The binder, a nanobody, covers a surface where a short strand rich in aromatic residues lies among an acidic loop, a histidine- and lysine-bearing loop, and helices with basic side chains. This surface belongs to a putative bacterial endonuclease of the GIY-YIG superfamily. All structures and binding outcomes here are computed predictions, and none comes from an assay.

Target sequence: MKYVYILESLDSEHFYVGITDDLRARLAKHNAGEVPHTSKFGPWRIRTYFAFDDAARAVAFERYLKSGSGRAFAKKHF

Starting nanobody: EVQLVESGGGLVQPGGSLRLSCAASGFTLSSYLTSWVRQAPGKGLEWIGRISKSGSKRYNPSLKSLVTISRDNSKNTLYLQMNSLRAEDTATYYCARIDSGPWISDDDTEIWGQGTTVTVSS

In silico complex, binder last:
Amino acid sequence: MKYVYILESLDSEHFYVGITDDLRARLAKHNAGEVPHTSKFGPWRIRTYFAFDDAARAVAFERYLKSGSGRAFAKKHF
Amino acid sequence: EVQLVESGGGLVQPGGSLRLSCAASGFTLSSYLTSWVRQAPGKGLEWIGRISKSGSKRYNPSLKSLVTISRDNSKNTLYLQMNSLRAEDTATYYCARIDSGPWISDDDTEIWGQGTTVTVSS
Repeated sequence: MKYVYILESLDSEHFYVGITDDLRARLAKHNAGEVPHTSKFGPWRIRTYFAFDDAARAVAFERYLKSGSGRAFAKKHF
Repeated sequence: EVQLVESGGGLVQPGGSLRLSCAASGFTLSSYLTSWVRQAPGKGLEWIGRISKSGSKRYNPSLKSLVTISRDNSKNTLYLQMNSLRAEDTATYYCARIDSGPWISDDDTEIWGQGTTVTVSS
């Protein structure tokens, strides 16, 4: 199972899209400062996640959410 | 060239206070969101807080009572005031320029200082 997830910073001012096999382990890595791009912000919580049994579809969805149209969609609906 | 240089670190006794500086060159500090981050020996990076272009501040809740961020635009310098220091505050302290908008990207440019080391010990 692949997960595409959206993190939200505690103050709700920053967001990050990622993909992982293990949501709990990946969130812990972000909050431990082991992911450089998110270490300048935090602490983090999972706002939304999507589970995929097809890894290619998960990767495609992560790419979409990282695009301008995907971010506008996410801002409106999540 | 764009540069951030931290200073003011050193040895301090428990309960003491220290003010760190971050001098920016090659860009105007008030044109960017900037953060203070620290790394204790053998540990990951810990976000301390940030200051917006307009001067609005946000802090890590676990550190909020111990730290204050300020900026002097005439000196193009960011400050971190730390009070009631404890041994667990021993770390290298960094300032960072944030180029991203609300959505953090792995492709964002990362501008960091070299760090200044604070040791809290008897």

Numbering is sequential along each chain, not by an antibody scheme. The binder's CDR3 pairs backbone to backbone with target Phe15, CDR2 faces target Asp11 and Glu13, and the framework meets the loop around target Lys40. Each step makes substitutions in the best design so far, called the reference, and is compared with it.

What do R50S, S100T, P102A and D106S do together?

They are predicted to impair binding, and the variant has no reliable pose. The serines cannot keep the salt bridges from binder Arg50 to target Asp11 and Glu13, or from binder Asp106 to target Lys66. Those losses may matter, but no substitution can be singled out.

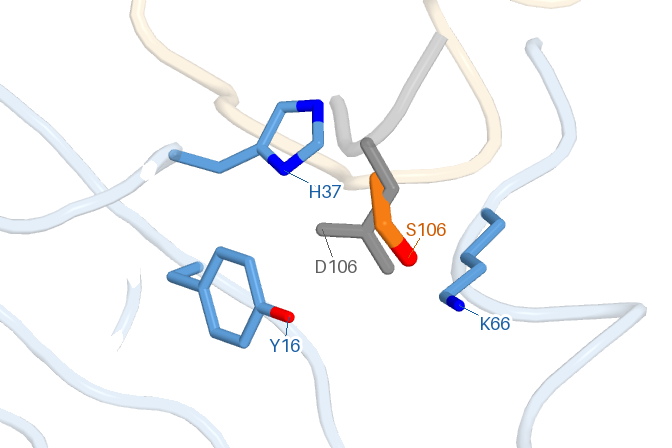
D106S near target Tyr16, His37 and Lys66, with the old side chain gray, the new one orange and target residues blue. In every panel, a dashed line is a polar contact in that particular model; only those that persist from model to model count as bonds in the text.

How does S35R fare in CDR1?

It ranks about the same and is not kept. Binder Ser35 hydrogen-bonds to the backbone of target Lys40, whereas arginine rests against that lysine, bringing like charges close. Binder Arg50 picks up a bond to the same backbone, which may compensate.

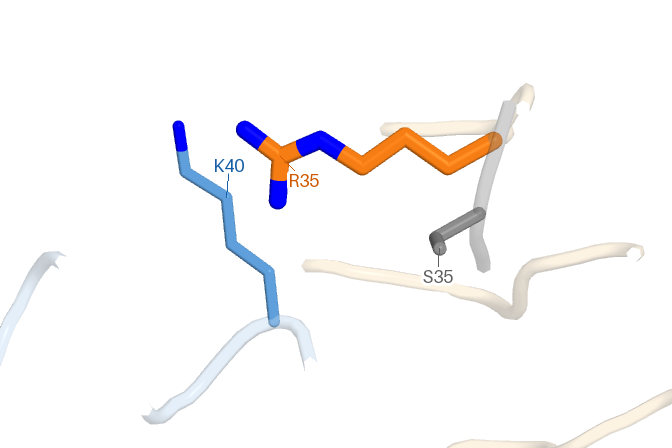
S35R beside target Lys40.

What follows from D108L in CDR3?

The design ranks lower and cannot be placed with confidence. Binder Asp108 only grazes target His37, so its contacts do not explain the drop.

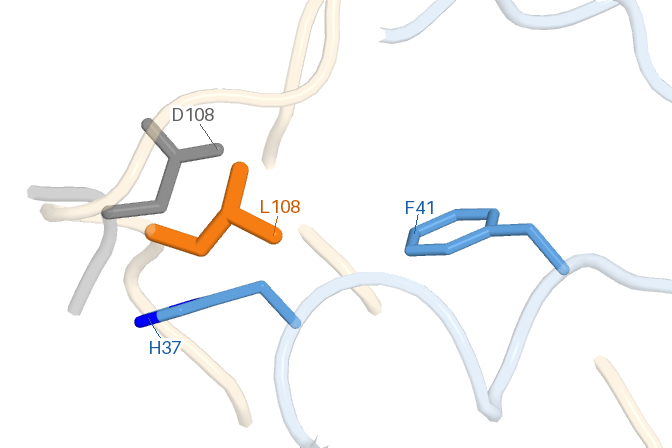
D108L with target His37 and Phe41.

What if S35D, I98K, W103E and D106W come in one step?

The combination ranks worse, with no dependable pose. Charges replace binder Ile98, which lies against target Phe41, and Trp103, which covers a largely nonpolar patch. The acid paired with target Lys66 also goes. Any of the four substitutions could contribute.

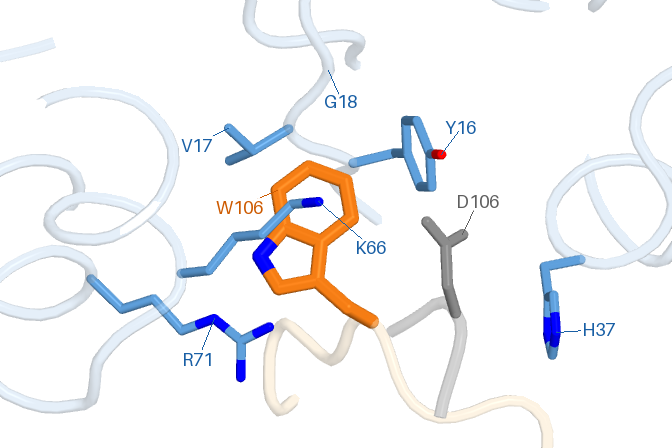
D106W, laid onto the earlier design's pose, near target Tyr16, His37, Lys66 and Arg71.

How does D108N compare?

It is predicted to impair binding and leaves the pose uncertain. Asparagine keeps roughly the shape of binder Asp108 but, like leucine, removes its charge. The charge may therefore matter, though the faint contact with target His37 does not show why.

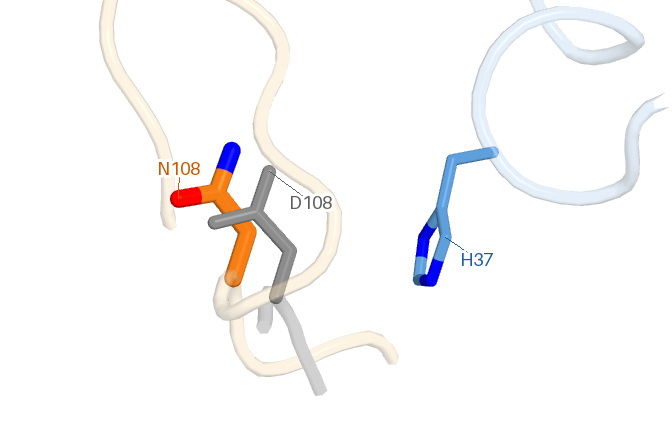
D108N beside target His37.

What does D106F do?

This step ranks lower, without a settled pose. Binder Asp106 hydrogen-bonds to target Tyr16 and forms a salt bridge with target Lys66. A phenyl ring can do neither, which probably accounts for the loss.

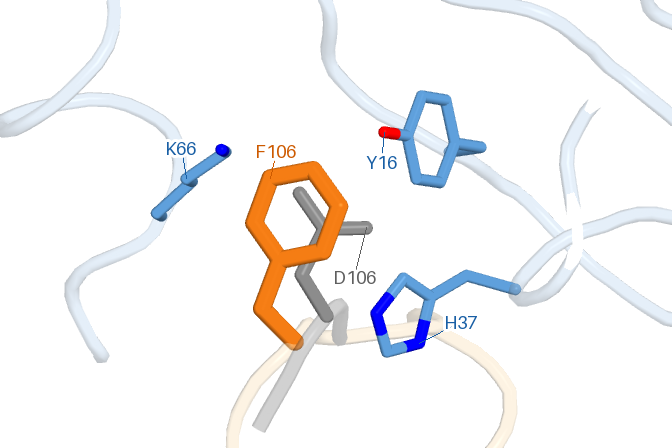
D106F among target Tyr16, His37 and Lys66.

What is the effect of W103V?

Binding is predicted to be impaired, and no trustworthy pose emerges. Binder Trp103 spreads across target Ile6, Phe15, Val17, Arg71 and Ala74. Valine is also hydrophobic but is probably too small to span that patch.

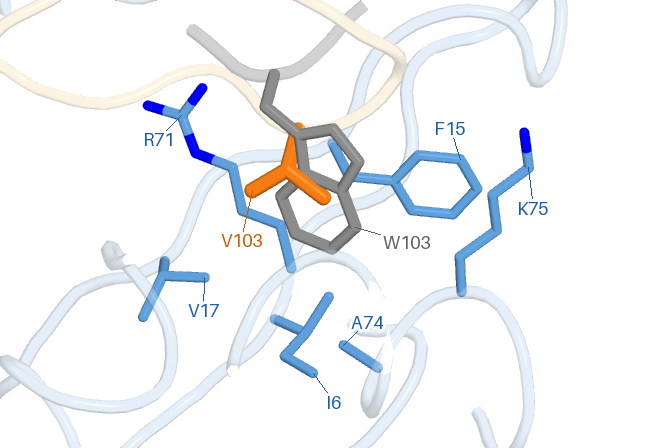
W103V facing target Ile6, Phe15, Val17, Arg71, Ala74 and Lys75.

Where does D106E leave the design?

It ranks level with the reference, which stays. Like aspartate, glutamate hydrogen-bonds to target Tyr16 and pairs with target Lys66. Since the serine, tryptophan and phenylalanine variants rank lower, an acid seems to matter more here than exact length.

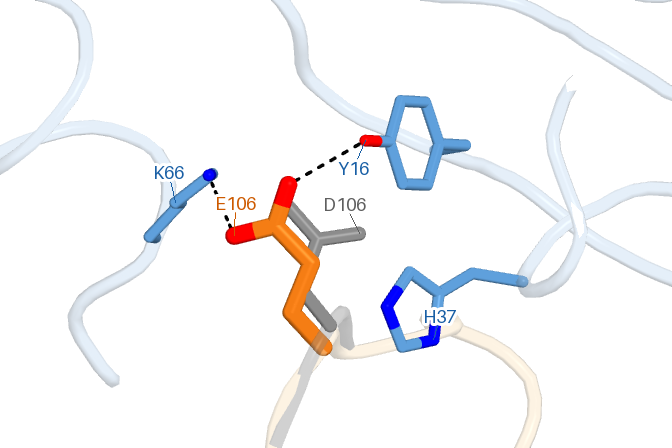
D106E with target Tyr16, His37 and Lys66.

What happens with S105G?

The variant ranks worse and its placement is unclear. Binder Ser105 bonds to target His37 through its backbone, which glycine retains, so that contact offers no explanation. Added loop flexibility is one possibility.

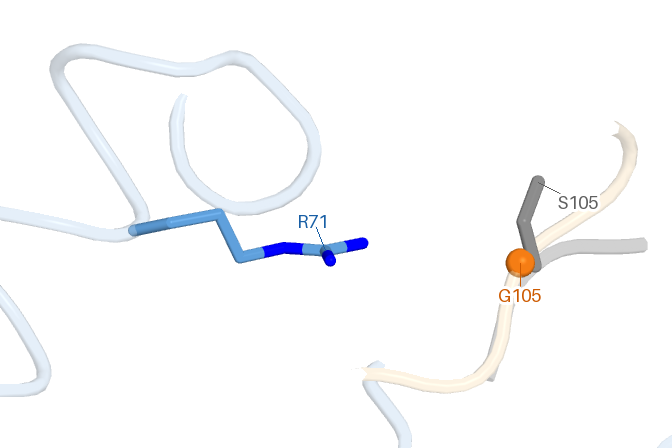
S105G near target Arg71.

How do R58Y, I104V, S105T and D106E fare as a group?

The ranking is essentially unchanged, and none is carried forward. Binder Tyr58 swaps a salt bridge with target Glu13 for a hydrogen bond, Val104 no longer reaches target Trp44, and Glu106 still pairs with target Lys66. Binder Thr105 and Glu110 lack the earlier hydrogen bonds to target His37. Gains and losses may be cancelling.

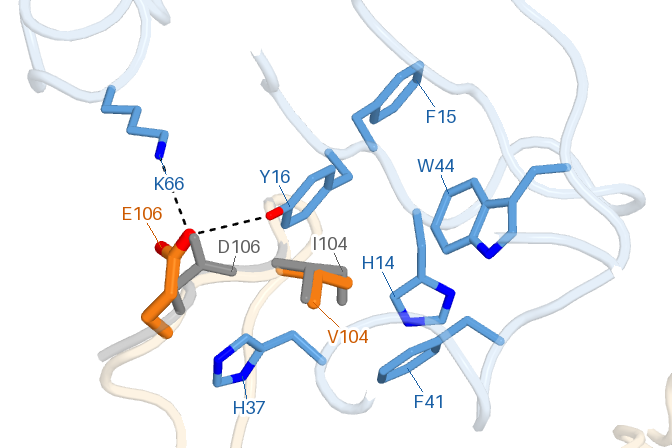
I104V and D106E near target Tyr16, His37, Phe41, Trp44 and Lys66.

What comes of I104W?

It ranks lower, with no convincing pose. Binder Ile104 sits among target His14, Tyr16, His37, Phe41 and Trp44, and tryptophan is probably too bulky for this aromatic pocket.

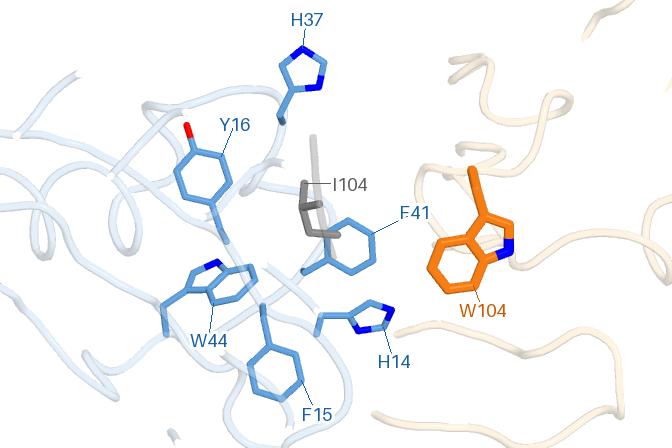
I104W, laid onto the earlier design's pose, among target His14, Tyr16, His37, Phe41 and Trp44.

What comes of I104V?

It ranks far higher and becomes the reference. One carbon smaller, valine keeps the backbone bond to target Phe15 and the packing against target His14, Tyr16 and Phe41, while releasing His37 and Trp44. Binder Glu110 gains a salt bridge with target Lys40. The smaller side chain may let CDR3 seat more comfortably, a benefit apparently masked in the earlier group.

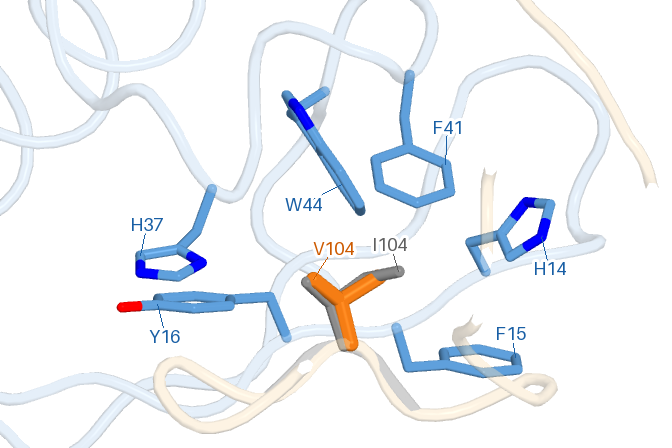
I104V among target His14, Tyr16, His37, Phe41 and Trp44.

What does R58F do in CDR2?

Predicted binding hardly moves, so the reference stands. Phenylalanine trades arginine's salt bridge with target Glu13 for packing against target Leu10 and Asp11, and binder Arg50 also loses its bridge to that glutamate. The exchange appears roughly even.

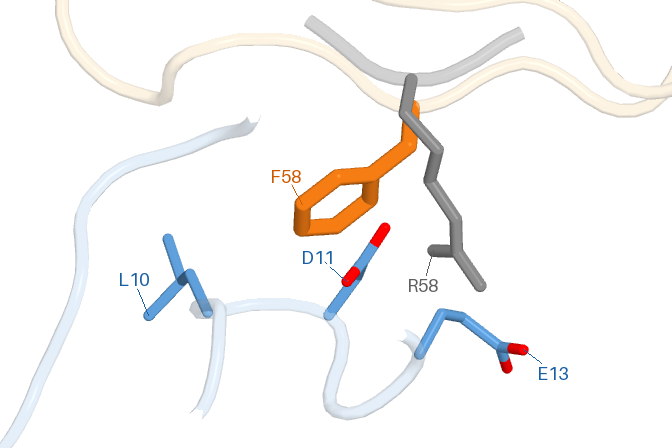
R58F near target Leu10, Asp11 and Glu13.

What if K57T, R58F, P102F and S105R are combined?

They are predicted to improve binding, and all four enter the reference. Binder Phe102 keeps proline's backbone bond to target Phe15 and adds packing against that residue and target Lys75. Binder Phe58 again meets target Leu10 and Asp11, while position 57 makes no lasting contact before or after. Binder Arg105 replaces a lightly touching serine and puts a like charge near target Arg71. The added packing at 102 is a plausible source of the gain, but no step isolates it.

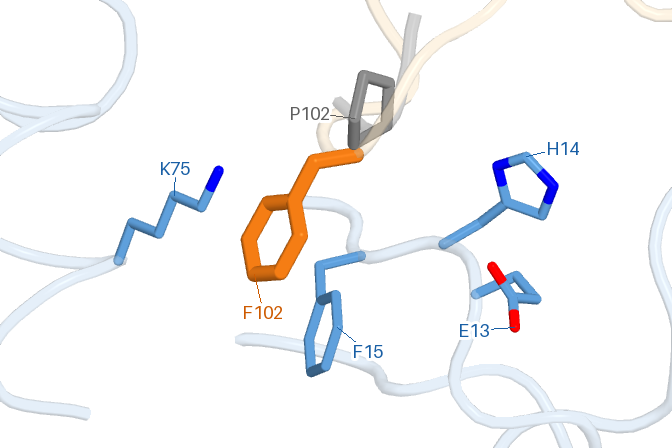
P102F with target Glu13, His14, Phe15 and Lys75.

How does V104I fare in this setting?

It ranks worse, so valine stays. Isoleucine regains contact with target His37 and Trp44, but binder Asp106 loses its hydrogen bonds to target Tyr16 and His37. Extra bulk in the pocket seems to disturb the polar contacts next door.

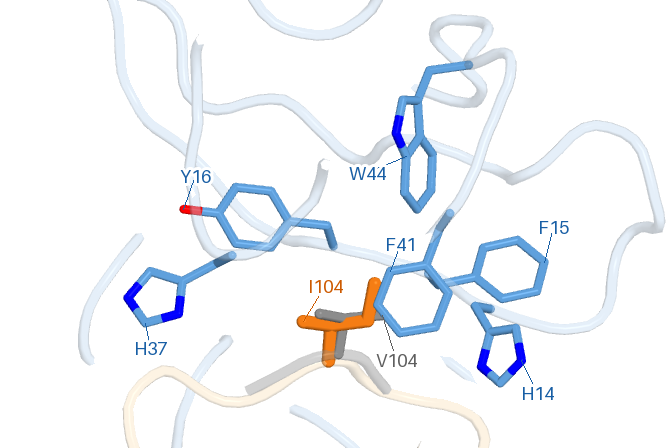
V104I among target His14, Tyr16, His37, Phe41 and Trp44.

What is the effect of S54R in CDR2?

The design ranks about equally and is not kept. Neither serine nor arginine holds a steady contact with the target here, which fits the result, although binder Asp106 loses its backbone bond to target His37.

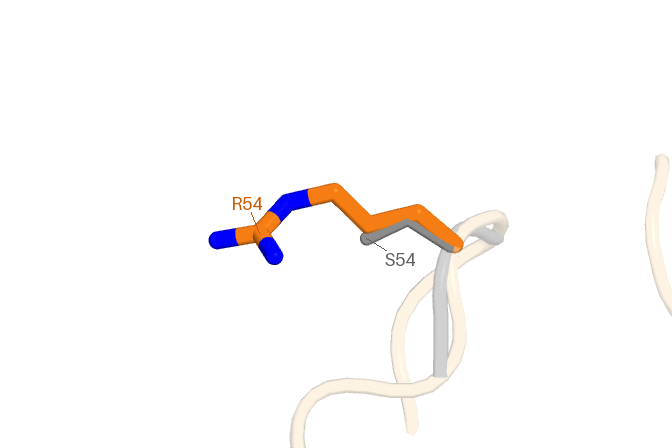
S54R, with no target residue close enough to be drawn.

What do F58R, I98V, F102P and V104I do together?

They rank far lower, and the pose can no longer be trusted. The binder gives up the rings that meet target Leu10 and Phe15, shortens a side chain lying against target Lys40 and Phe41, and returns isoleucine to the pocket. Only V104I has been tried alone on this reference, so the large drop cannot be apportioned.

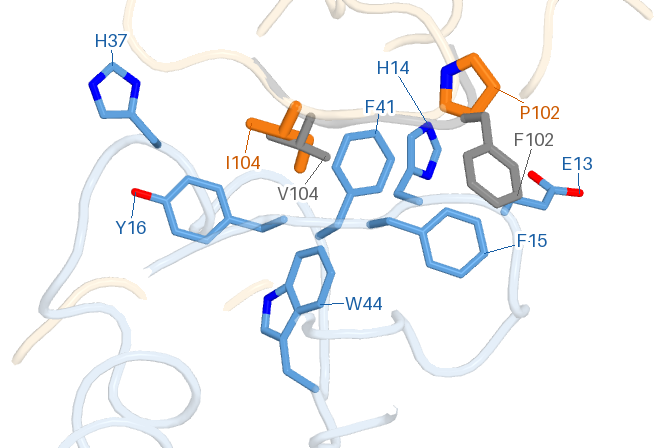
V104I and F102P near target His14, Phe15, Tyr16, His37 and Phe41.

Which design ranks highest overall?

It carries K57T, R58F, P102F, I104V and S105R. It ranks far better than the start, and its interface is predicted with moderate confidence.

Final sequence: EVQLVESGGGLVQPGGSLRLSCAASGFTLSSYLTSWVRQAPGKGLEWIGRISKSGSTFYNPSLKSLVTISRDNSKNTLYLQMNSLRAEDTATYYCARIDSGFWVRDDDTEIWGQGTTVTVSS

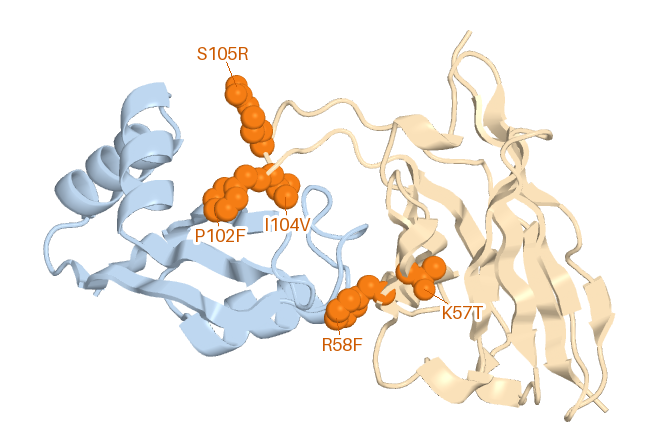
The whole final complex, with the target pale blue, the binder pale orange and side chains that differ from the start as orange spheres.

What does this target want from a binder?

The predictions favor a CDR3 that pairs with the backbone of target Phe15 and presents tryptophan at 103 to the nonpolar patch, valine at 104 to the aromatic pocket, and an acid at 106 to target Tyr16 and Lys66. Phenylalanine at 102 looks useful, though it is tested only in combination. Binder Ser35, Trp47, Ile98, Glu110 and Trp112 hold the loop around target Lys40 and Phe41, and binder Arg50 pairs with target Asp11. Binder position 58 accepts arginine or an aromatic ring.

The predictions argue against anything bulkier than valine at binder position 104, a small side chain at 103, glycine at 105, and loss of the negative charge at 106 or 108.